# Changing a nanobody against a Megasphaera protein, side chain by side chain

The surface this nanobody covered was almost entirely helical, a mix of alanines, larger hydrophobic residues and polar or charged side chains. It belongs to a crAss001_48 related protein from Megasphaera, and the sequence used may be just one domain of it.

Target: MKDYIYRMMDERKDLATKAYALANFLSNTPIVLNDTEKYLMHEQLEIMNRYIDILDARIDNALLKEQKEDEK

Starting nanobody: QVQLQESGGGTVQPGGSLKLSCSAAPEDIYLIRVMGWFRQAPGQEREFVAGITVRGGRTYYADSVKGRFTISRDNAMNAVYLQMNSVKAEDTAVYYCAAGNNVRGLNRVESVDYWGQGTQVTVSS

Structure prediction before any mutation:
């Protein structure tokens, strides 16, 4: 498996850990957030989740491409 | 590192229904890409039953259970369910929750990263 695929997997893992931490903070924080803070942090989480989806798609495509090369 | 907890096993009559569940901690769900079910009857190899992608919710089934079993996940993404309808004697097995990161290989035992402890399903007259 090529090195860039491992790097995408590592990046996905790190991003998922951070996205979970942000989601947990938004759900459980005792801190009172203003409307702007709430909006921006929820937007950030949405972007992180979309990025995870893209990394997953890129990983799947890269693995499929390697499978086809190995079948030759 | 990922802990999977199965429940819902038991005895059911042929033609009956049973619902299995498998849960993981919310942080563990973020780290896995696919969850599903395998089963093992006495003297047999562990075989794929059904799988679902954690993100996107795409479902996959072994031919032997298509149209009878339905895999789903809850909205909180903390649990995966296997609804078993129209059960047959050949469905008798220990059912294992499975999770991993290899979506292409989700139906292969060697592609599973994490296993549950198993729950017995017995179909008897």
């Amino acid at each position: 498996m090529k090195d860039y695929i491992y790097r995408m997997m590592d990046e996905r893992k790190d991003l998922a850990t951070k996205a979970y931490a942000l989601a947990n903070f938004l759900s459980n924080t005792p801190i009172v957030l203003n409307d702007t803070e709430k909006y921006l942090m929820h937007e950030q989480l949405e972007i992180m989740n979309r990025y995870i989806d893209i990394l997953d798609a890129r990983i799947d495509n890269a693995l499929l491409k390697e499978q086809k090369e190995d079948e030759k | 590192q990922v802990q999977l907890q199965e429940s819902g096993g038991g005895t059911v009559q042929p033609g009956g229904s049973l619902k299995l569940s498998c849960s993981a901690a919310p942080e563990d769900i973020y780290l896995i890409r696919v969850m599903g079910w395998f089963r093992q009857a006495p003297g047999q190899e562990r075989e794929f039953v059904a799988g679902i992608t954690v993100r996107g919710g795409r479902t996959y089934y072994a031919d032997s259970v298509k149209g009878r079993f339905t895999i789903s996940r809850d909205n909180a993404m903390n649990a995966v369910y296997l609804q078993m309808n129209s059960v047959k004697a050949e469905d008798t097995a220990v059912y294992y929750c499975a999770a991993g990161n290899n979506v292409r290989g989700l139906n292969r035992v060697e592609s599973v990263d994490y296993w549950g402890q198993g729950t017995q399903v017995t179909v008897s007259s």

Every structure and binding effect here was computed, and none was measured. Numbering runs sequentially along each chain, with no antibody scheme. Each mutant was made from, and compared with, the best design so far, called the parent.

## R55V

R55V is worth a look, because it impaired predicted binding. It replaced a long, charged CDR2 side chain with a short hydrophobic one. Neither the starting design nor the mutant could be placed reliably on the target, so no contacts explained the drop, and Arg55 stayed.

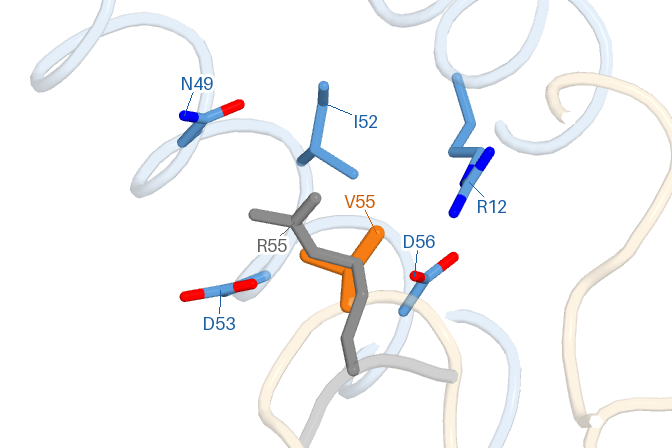
R55V near target Arg12, Asn49, Asp53 and Asp56, with the old side chain gray, the new one orange and target residues blue. The close-ups each come from a single predicted structure, whose polar contacts are dashed; some don't hold up in repeat predictions, and the text doesn't count them.

## R33Y

Our model estimated that R33Y, in CDR1, boosted binding. The previously uncertain complex now had a defined arrangement, with Tyr33 lying against target Asp56 and Ile59 and hydrogen bonding to Asp60. A neutral ring may have suited this spot better than arginine, especially with the target's Arg12 nearby. This mutant became the parent.

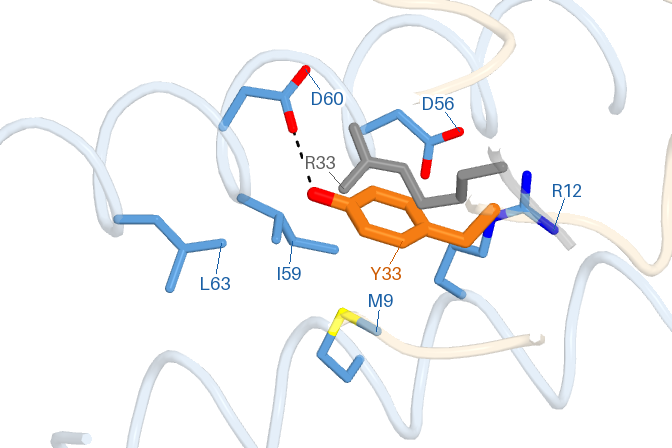
R33Y with target Arg12, Asp56, Ile59 and Asp60.

## L31I

Next came L31I in CDR1, and predicted binding worsened. Isoleucine kept leucine's contact with target Tyr20 and added a backbone hydrogen bond to Arg12, while the binder's Tyr33 traded target Ile59 for Arg12. Branching nearer the backbone may have nudged the loop, but the contacts gave no clear cause. Leu31 stayed.

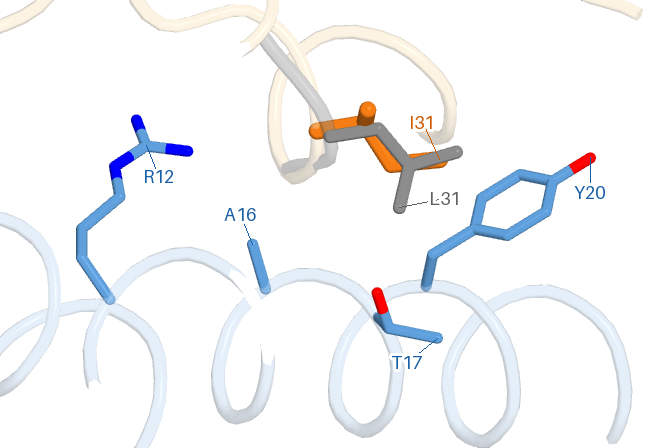
L31I with target Arg12, Ala16 and Tyr20.

## Y30W

With Y30W, predicted affinity fell. In CDR1, Tyr30 had nestled among target Ala19, Tyr20, Ala23, Leu45 and Asn49, its backbone hydrogen bonding to Arg12. Tryptophan kept much of this and reached Ile52, but lost Tyr20 and Ala23. The larger ring probably fitted this patch less well, and it was not kept.

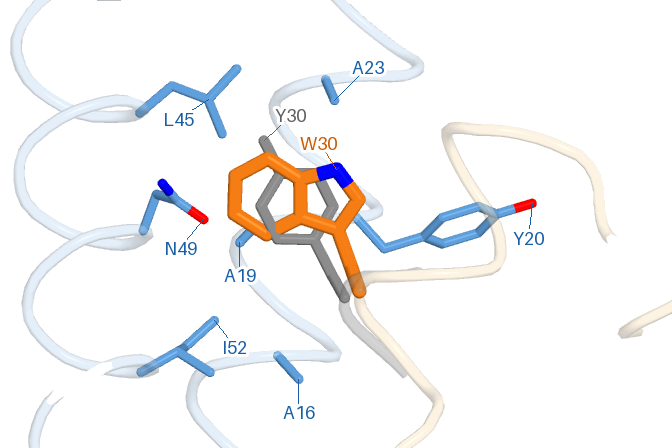
Y30W with target Ala19, Tyr20, Ala23, Leu45, Asn49 and Ile52.

## N101S

N101S left predicted binding about where it was. Asparagine and serine at this CDR3 position both only grazed target Lys13, so exchanging one small polar residue for another seemed to put little at stake. The parent was retained.

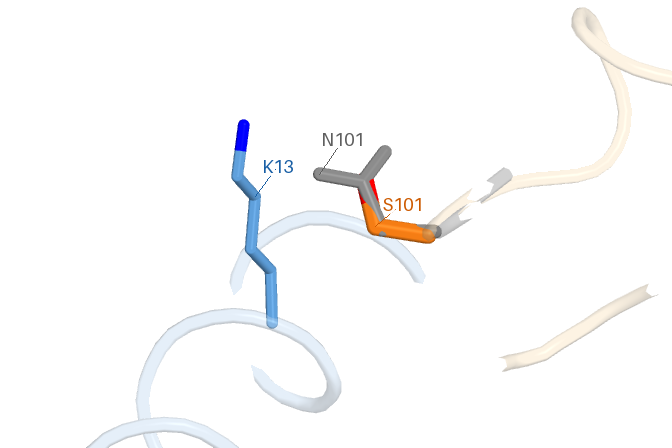
N101S beside target Lys13.

## Y30K + R55Q

Our model estimated that Y30K + R55Q sharply diminished binding. The mutant had no reliable placement. Besides Tyr30's ring, it gave up Arg55, which in the parent had salt-bridged target Asp53 and Asp56, hydrogen bonded to Asn49 and leaned on Ile52, despite the similarly charged Arg12 nearby. Lysine in a largely hydrophobic patch and neutral glutamine at an acidic one could each have hurt. Neither could be blamed alone, and both were dropped.

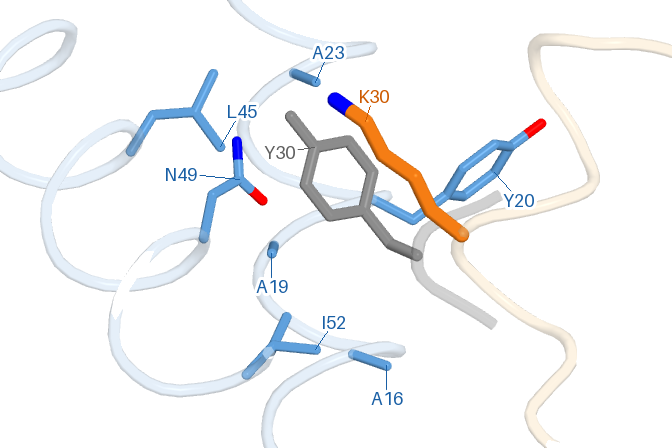
The Y30K change with target Ala19, Tyr20, Ala23 and Leu45.

## E27F

For E27F, in CDR1, predicted binding was much worse. Glu27 had rested against target Tyr20, seemingly a fair neighbour for another ring, yet the mutant could not be positioned with confidence. Extra bulk or lost charge might have mattered, but the contacts did not say. Glu27 stayed.

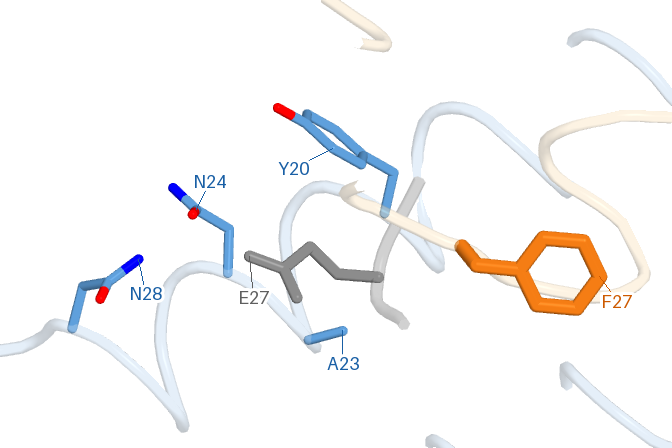
E27F laid onto the parent's pose, with target Tyr20, Ala23 and Asn24.

## R58L

R58L lowered predicted affinity. In CDR2, Arg58 had touched target Leu64 and hydrogen bonded to Gln67. Leucine met both Leu63 and Leu64 but could not make that bond. Meanwhile, the binder's Glu27 lost target Tyr20, and Tyr30 moved from Ala19 and Tyr20 toward Ile52 and Asp53. The added hydrophobic contact apparently did not repay these losses, so Arg58 remained.

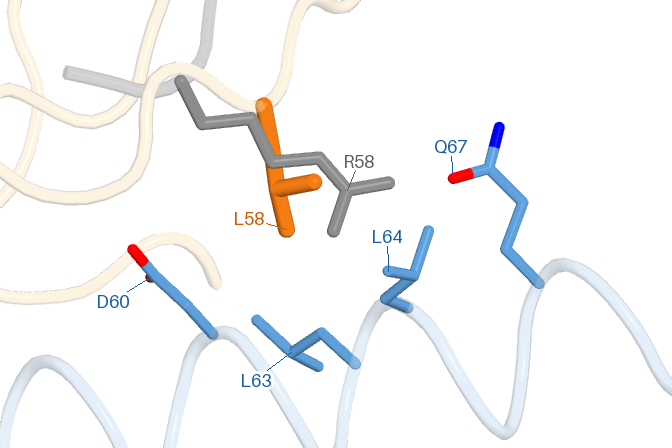
R58L with target Asp60, Leu63, Leu64 and Gln67.

## L31Y

L31Y deserves a look, because it badly impaired predicted binding. Leu31 had sat against target Tyr20, whereas tyrosine left the complex without a dependable structure. Together with L31I, this suggested a position sensitive to both size and shape, and leucine was kept.

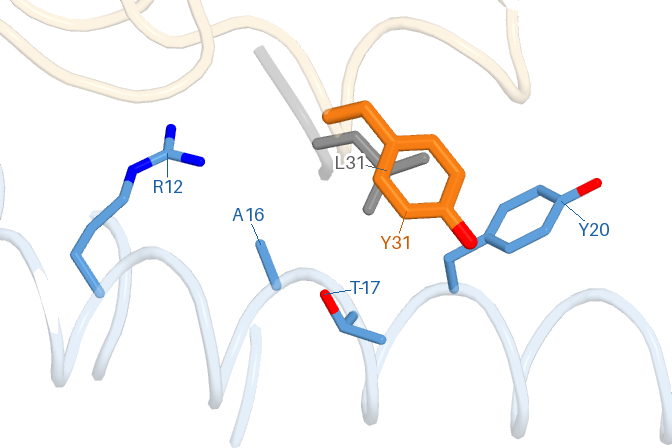
L31Y with target Arg12, Ala16 and Tyr20.

## I32Q

Our model estimated that I32Q, in CDR1, greatly weakened binding. Ile32 had made a backbone hydrogen bond to target Arg12, which glutamine could in principle also make, yet no trustworthy complex emerged. The hydrophobic side chain may have helped hold the loop in shape. The change was discarded.

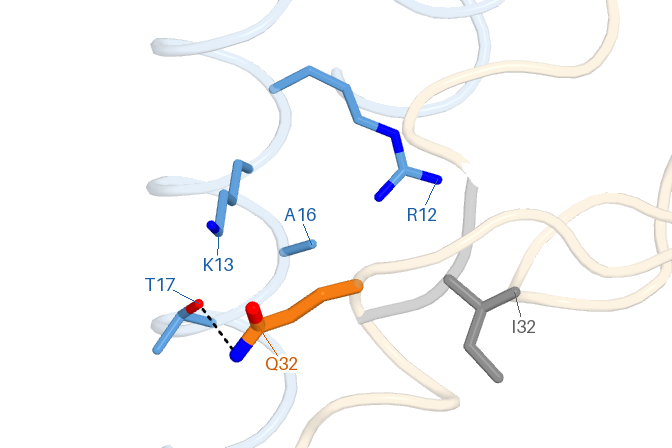
I32Q with target Arg12, Lys13 and Ala16.

## R55Y

Then came R55Y, and predicted binding worsened steeply. Tyrosine could not reproduce arginine's salt bridges to target Asp53 and Asp56, and the mutant's placement became uncertain. Every replacement tried here had removed the positive charge, consistent with the acidic patch needing it. Arg55 stayed.

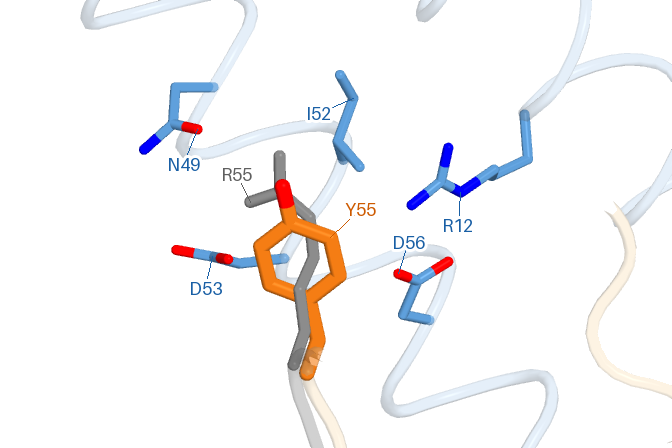
R55Y laid onto the parent's pose, with target Asn49, Ile52, Asp53 and Asp56.

## Y33F

With Y33F, predicted affinity declined. Phenylalanine kept the ring that had lain against target Asp56 and Ile59 but lacked the hydroxyl for bonding to Asp60, and the complex was no longer well defined. A polar tip seemed useful beside these aspartates, so Tyr33 was retained.

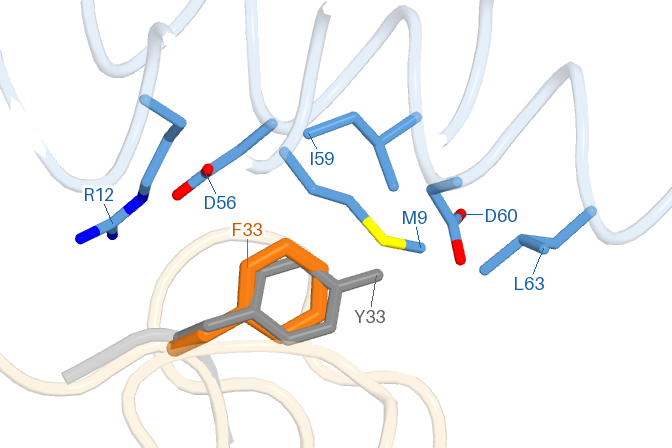
Y33F with target Asp56, Ile59 and Asp60.

## G56R

G56R, in CDR2, hardly moved predicted binding. The binder's Gly56 had only brushed target Asp60, while arginine lay against target Asp56 and Ala57. The binder's Arg58 gained a salt bridge to Asp60 as Tyr33 lost its hydrogen bond there. Gains and costs may have cancelled, and the parent stood.

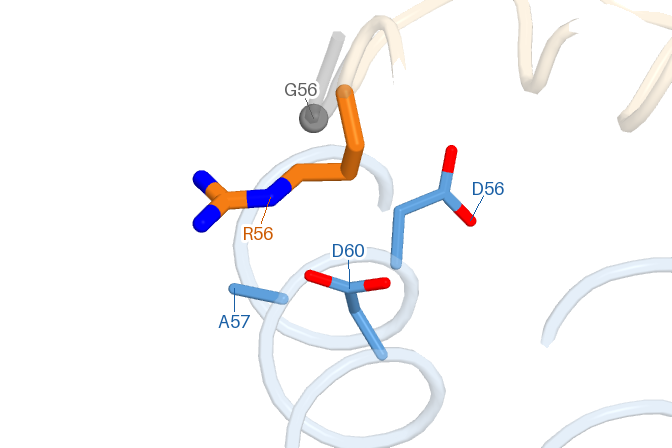
G56R with target Asp56, Ala57 and Asp60.

## I32W

Our model estimated that I32W cut binding severely. Where isoleucine had offered its backbone to target Arg12, tryptophan gave no credible arrangement. Since glutamine had also fared badly, the loop probably needed a compact hydrophobic residue here. Ile32 stayed.

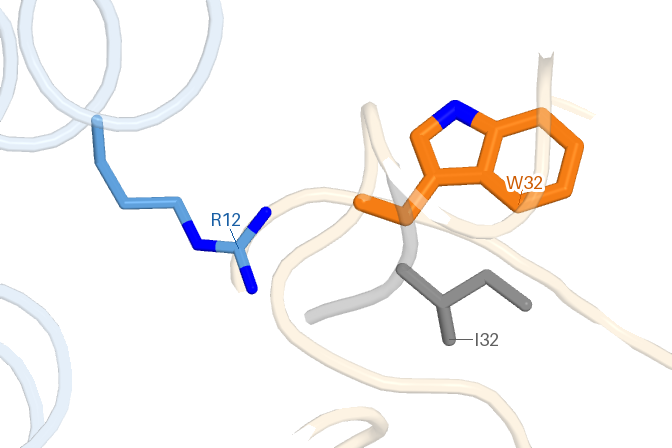
I32W beside target Arg12.

## G56V

For G56V, predicted binding improved greatly. Unlike glycine, valine sat against both target Asp56 and Asp60, and the binder's Arg58 now leaned on Asp60 and salt-bridged it. Arg58 lost target Leu64, the binder's Arg104 lost target Tyr6, and Tyr33 lost its Asp60 hydrogen bond, which was evidently dispensable here.

G56R had produced the same salt bridge without a benefit, so valine's compact fit, or a stiffer loop, was the likelier explanation. This mutant became the parent.

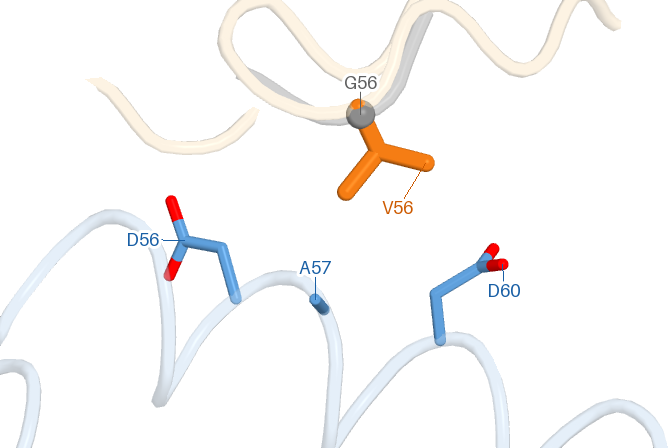
G56V with target Asp56, Ala57 and Asp60.

## N107D

After N107D, predicted affinity was essentially maintained. Neither residue at this CDR3 position made lasting contact with the target, which probably explained why the added charge mattered little. The parent was unchanged.

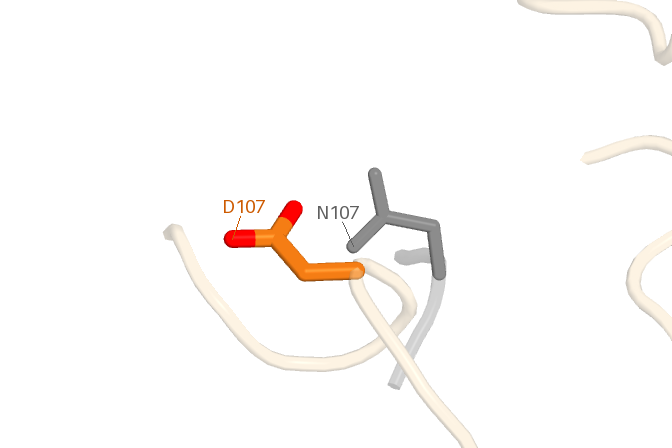
N107D, with no target residue close enough to draw.

## D28G + I32V

D28G + I32V, both in CDR1, impaired predicted binding. Gly28 lost aspartate's faint contact with target Tyr20, and Val32 merely skimmed Arg12, where isoleucine had made a backbone hydrogen bond. The binder's Leu31 gained such a bond and reached target Ala16, but Tyr30 lost its own, along with Ala19 and Tyr20. The loop seemed to have shifted, though neither change could be singled out. Both were dropped.

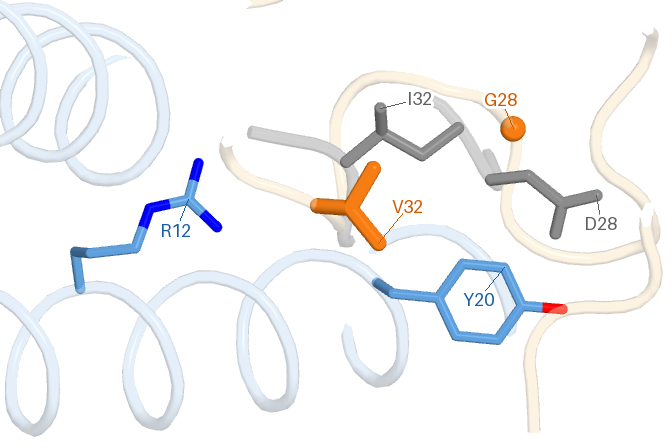
D28G + I32V with target Arg12 and Tyr20.

## T53K

Our model estimated that T53K, in CDR2, made little difference to binding. Threonine had no persistent target contact, whereas lysine salt-bridged Asp60. The binder's Tyr30 gained target Ala16, Arg58 regained Leu64, and Tyr33 exchanged Ile59 for Met9. With Arg58 already paired to Asp60, another positive charge may have added little. Thr53 stayed.

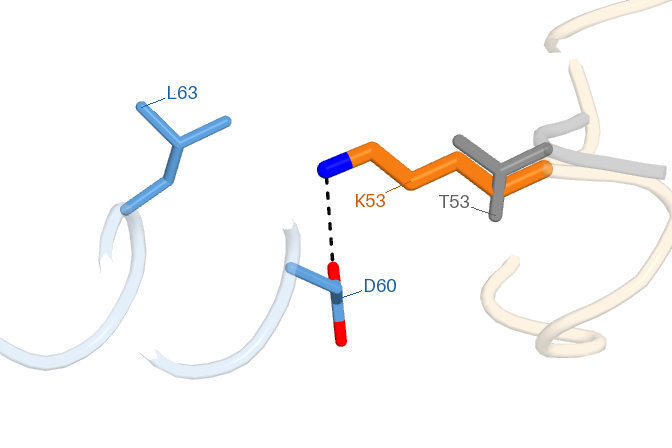
T53K with target Asp60 and Leu63.

## D28S + N107D

With D28S + N107D, predicted binding improved. Ser28, like aspartate, only grazed target Tyr20, and Asp107 remained out of steady contact. The gains lay elsewhere in the binder: Gln1 and Leu31 made backbone hydrogen bonds to target Tyr20 and Arg12 respectively, and Tyr30 reached Ile52.

N107D alone had been neutral on this parent, which pointed to D28S, perhaps through a better-settled CDR1, although a joint effect remained possible. Both changes were kept.

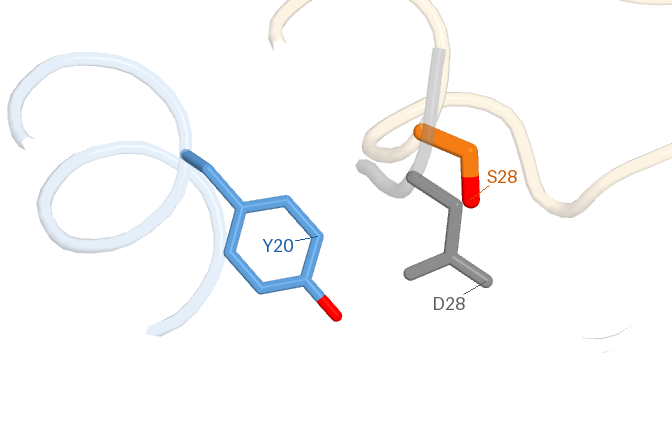
The D28S change beside target Tyr20.

## The resulting design

The best design carried D28S + R33Y + G56V + N107D. It was predicted to bind far better than the starting nanobody, with a confidently modelled interface.

Final nanobody: QVQLQESGGGTVQPGGSLKLSCSAAPESIYLIYVMGWFRQAPGQEREFVAGITVRVGRTYYADSVKGRFTISRDNAMNAVYLQMNSVKAEDTAVYYCAAGNNVRGLDRVESVDYWGQGTQVTVSS

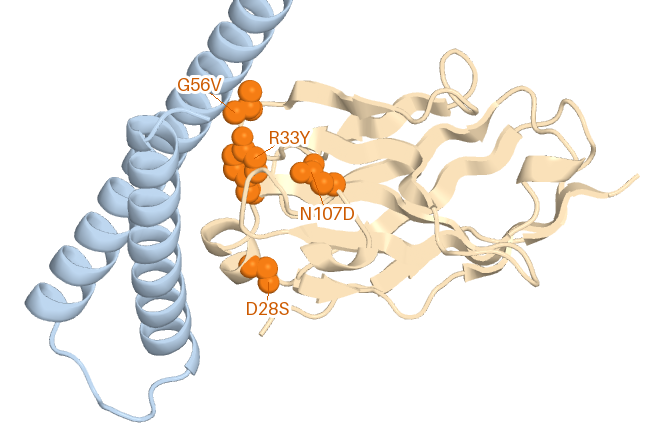
The whole final complex, with the target pale blue, the binder pale orange and side chains that differ from the start as orange spheres.

## What this target wants

In CDR1, the predictions favored tyrosine at position 30, filling the patch formed by target Ala19, Tyr20, Ala23, Leu45, Asn49 and Ile52. They favored leucine at 31 and isoleucine at 32, with the backbone of binder residues 30 to 32 hydrogen bonding to target Arg12. Tyrosine suited position 33, against target Arg12 and Asp56, while glutamate at 27 and probably serine at 28 suited the edge by target Tyr20.

In CDR2, they favored arginine at 55 for target Asp53 and Asp56, arginine at 58 for target Asp60, and a compact valine at 56. CDR3 contributed less, mainly through Val103 against target Met9 and Leu63, and the changes tried at 101 and 107 were neutral alone.

The predictions argued against larger aromatic residues at binder positions 27, 30, 31 and 32, glutamine at 32, phenylalanine at 33, and giving up either CDR2 arginine. Extra positive charge at 53 or 56 brought no predicted gain, even beside the target's aspartates.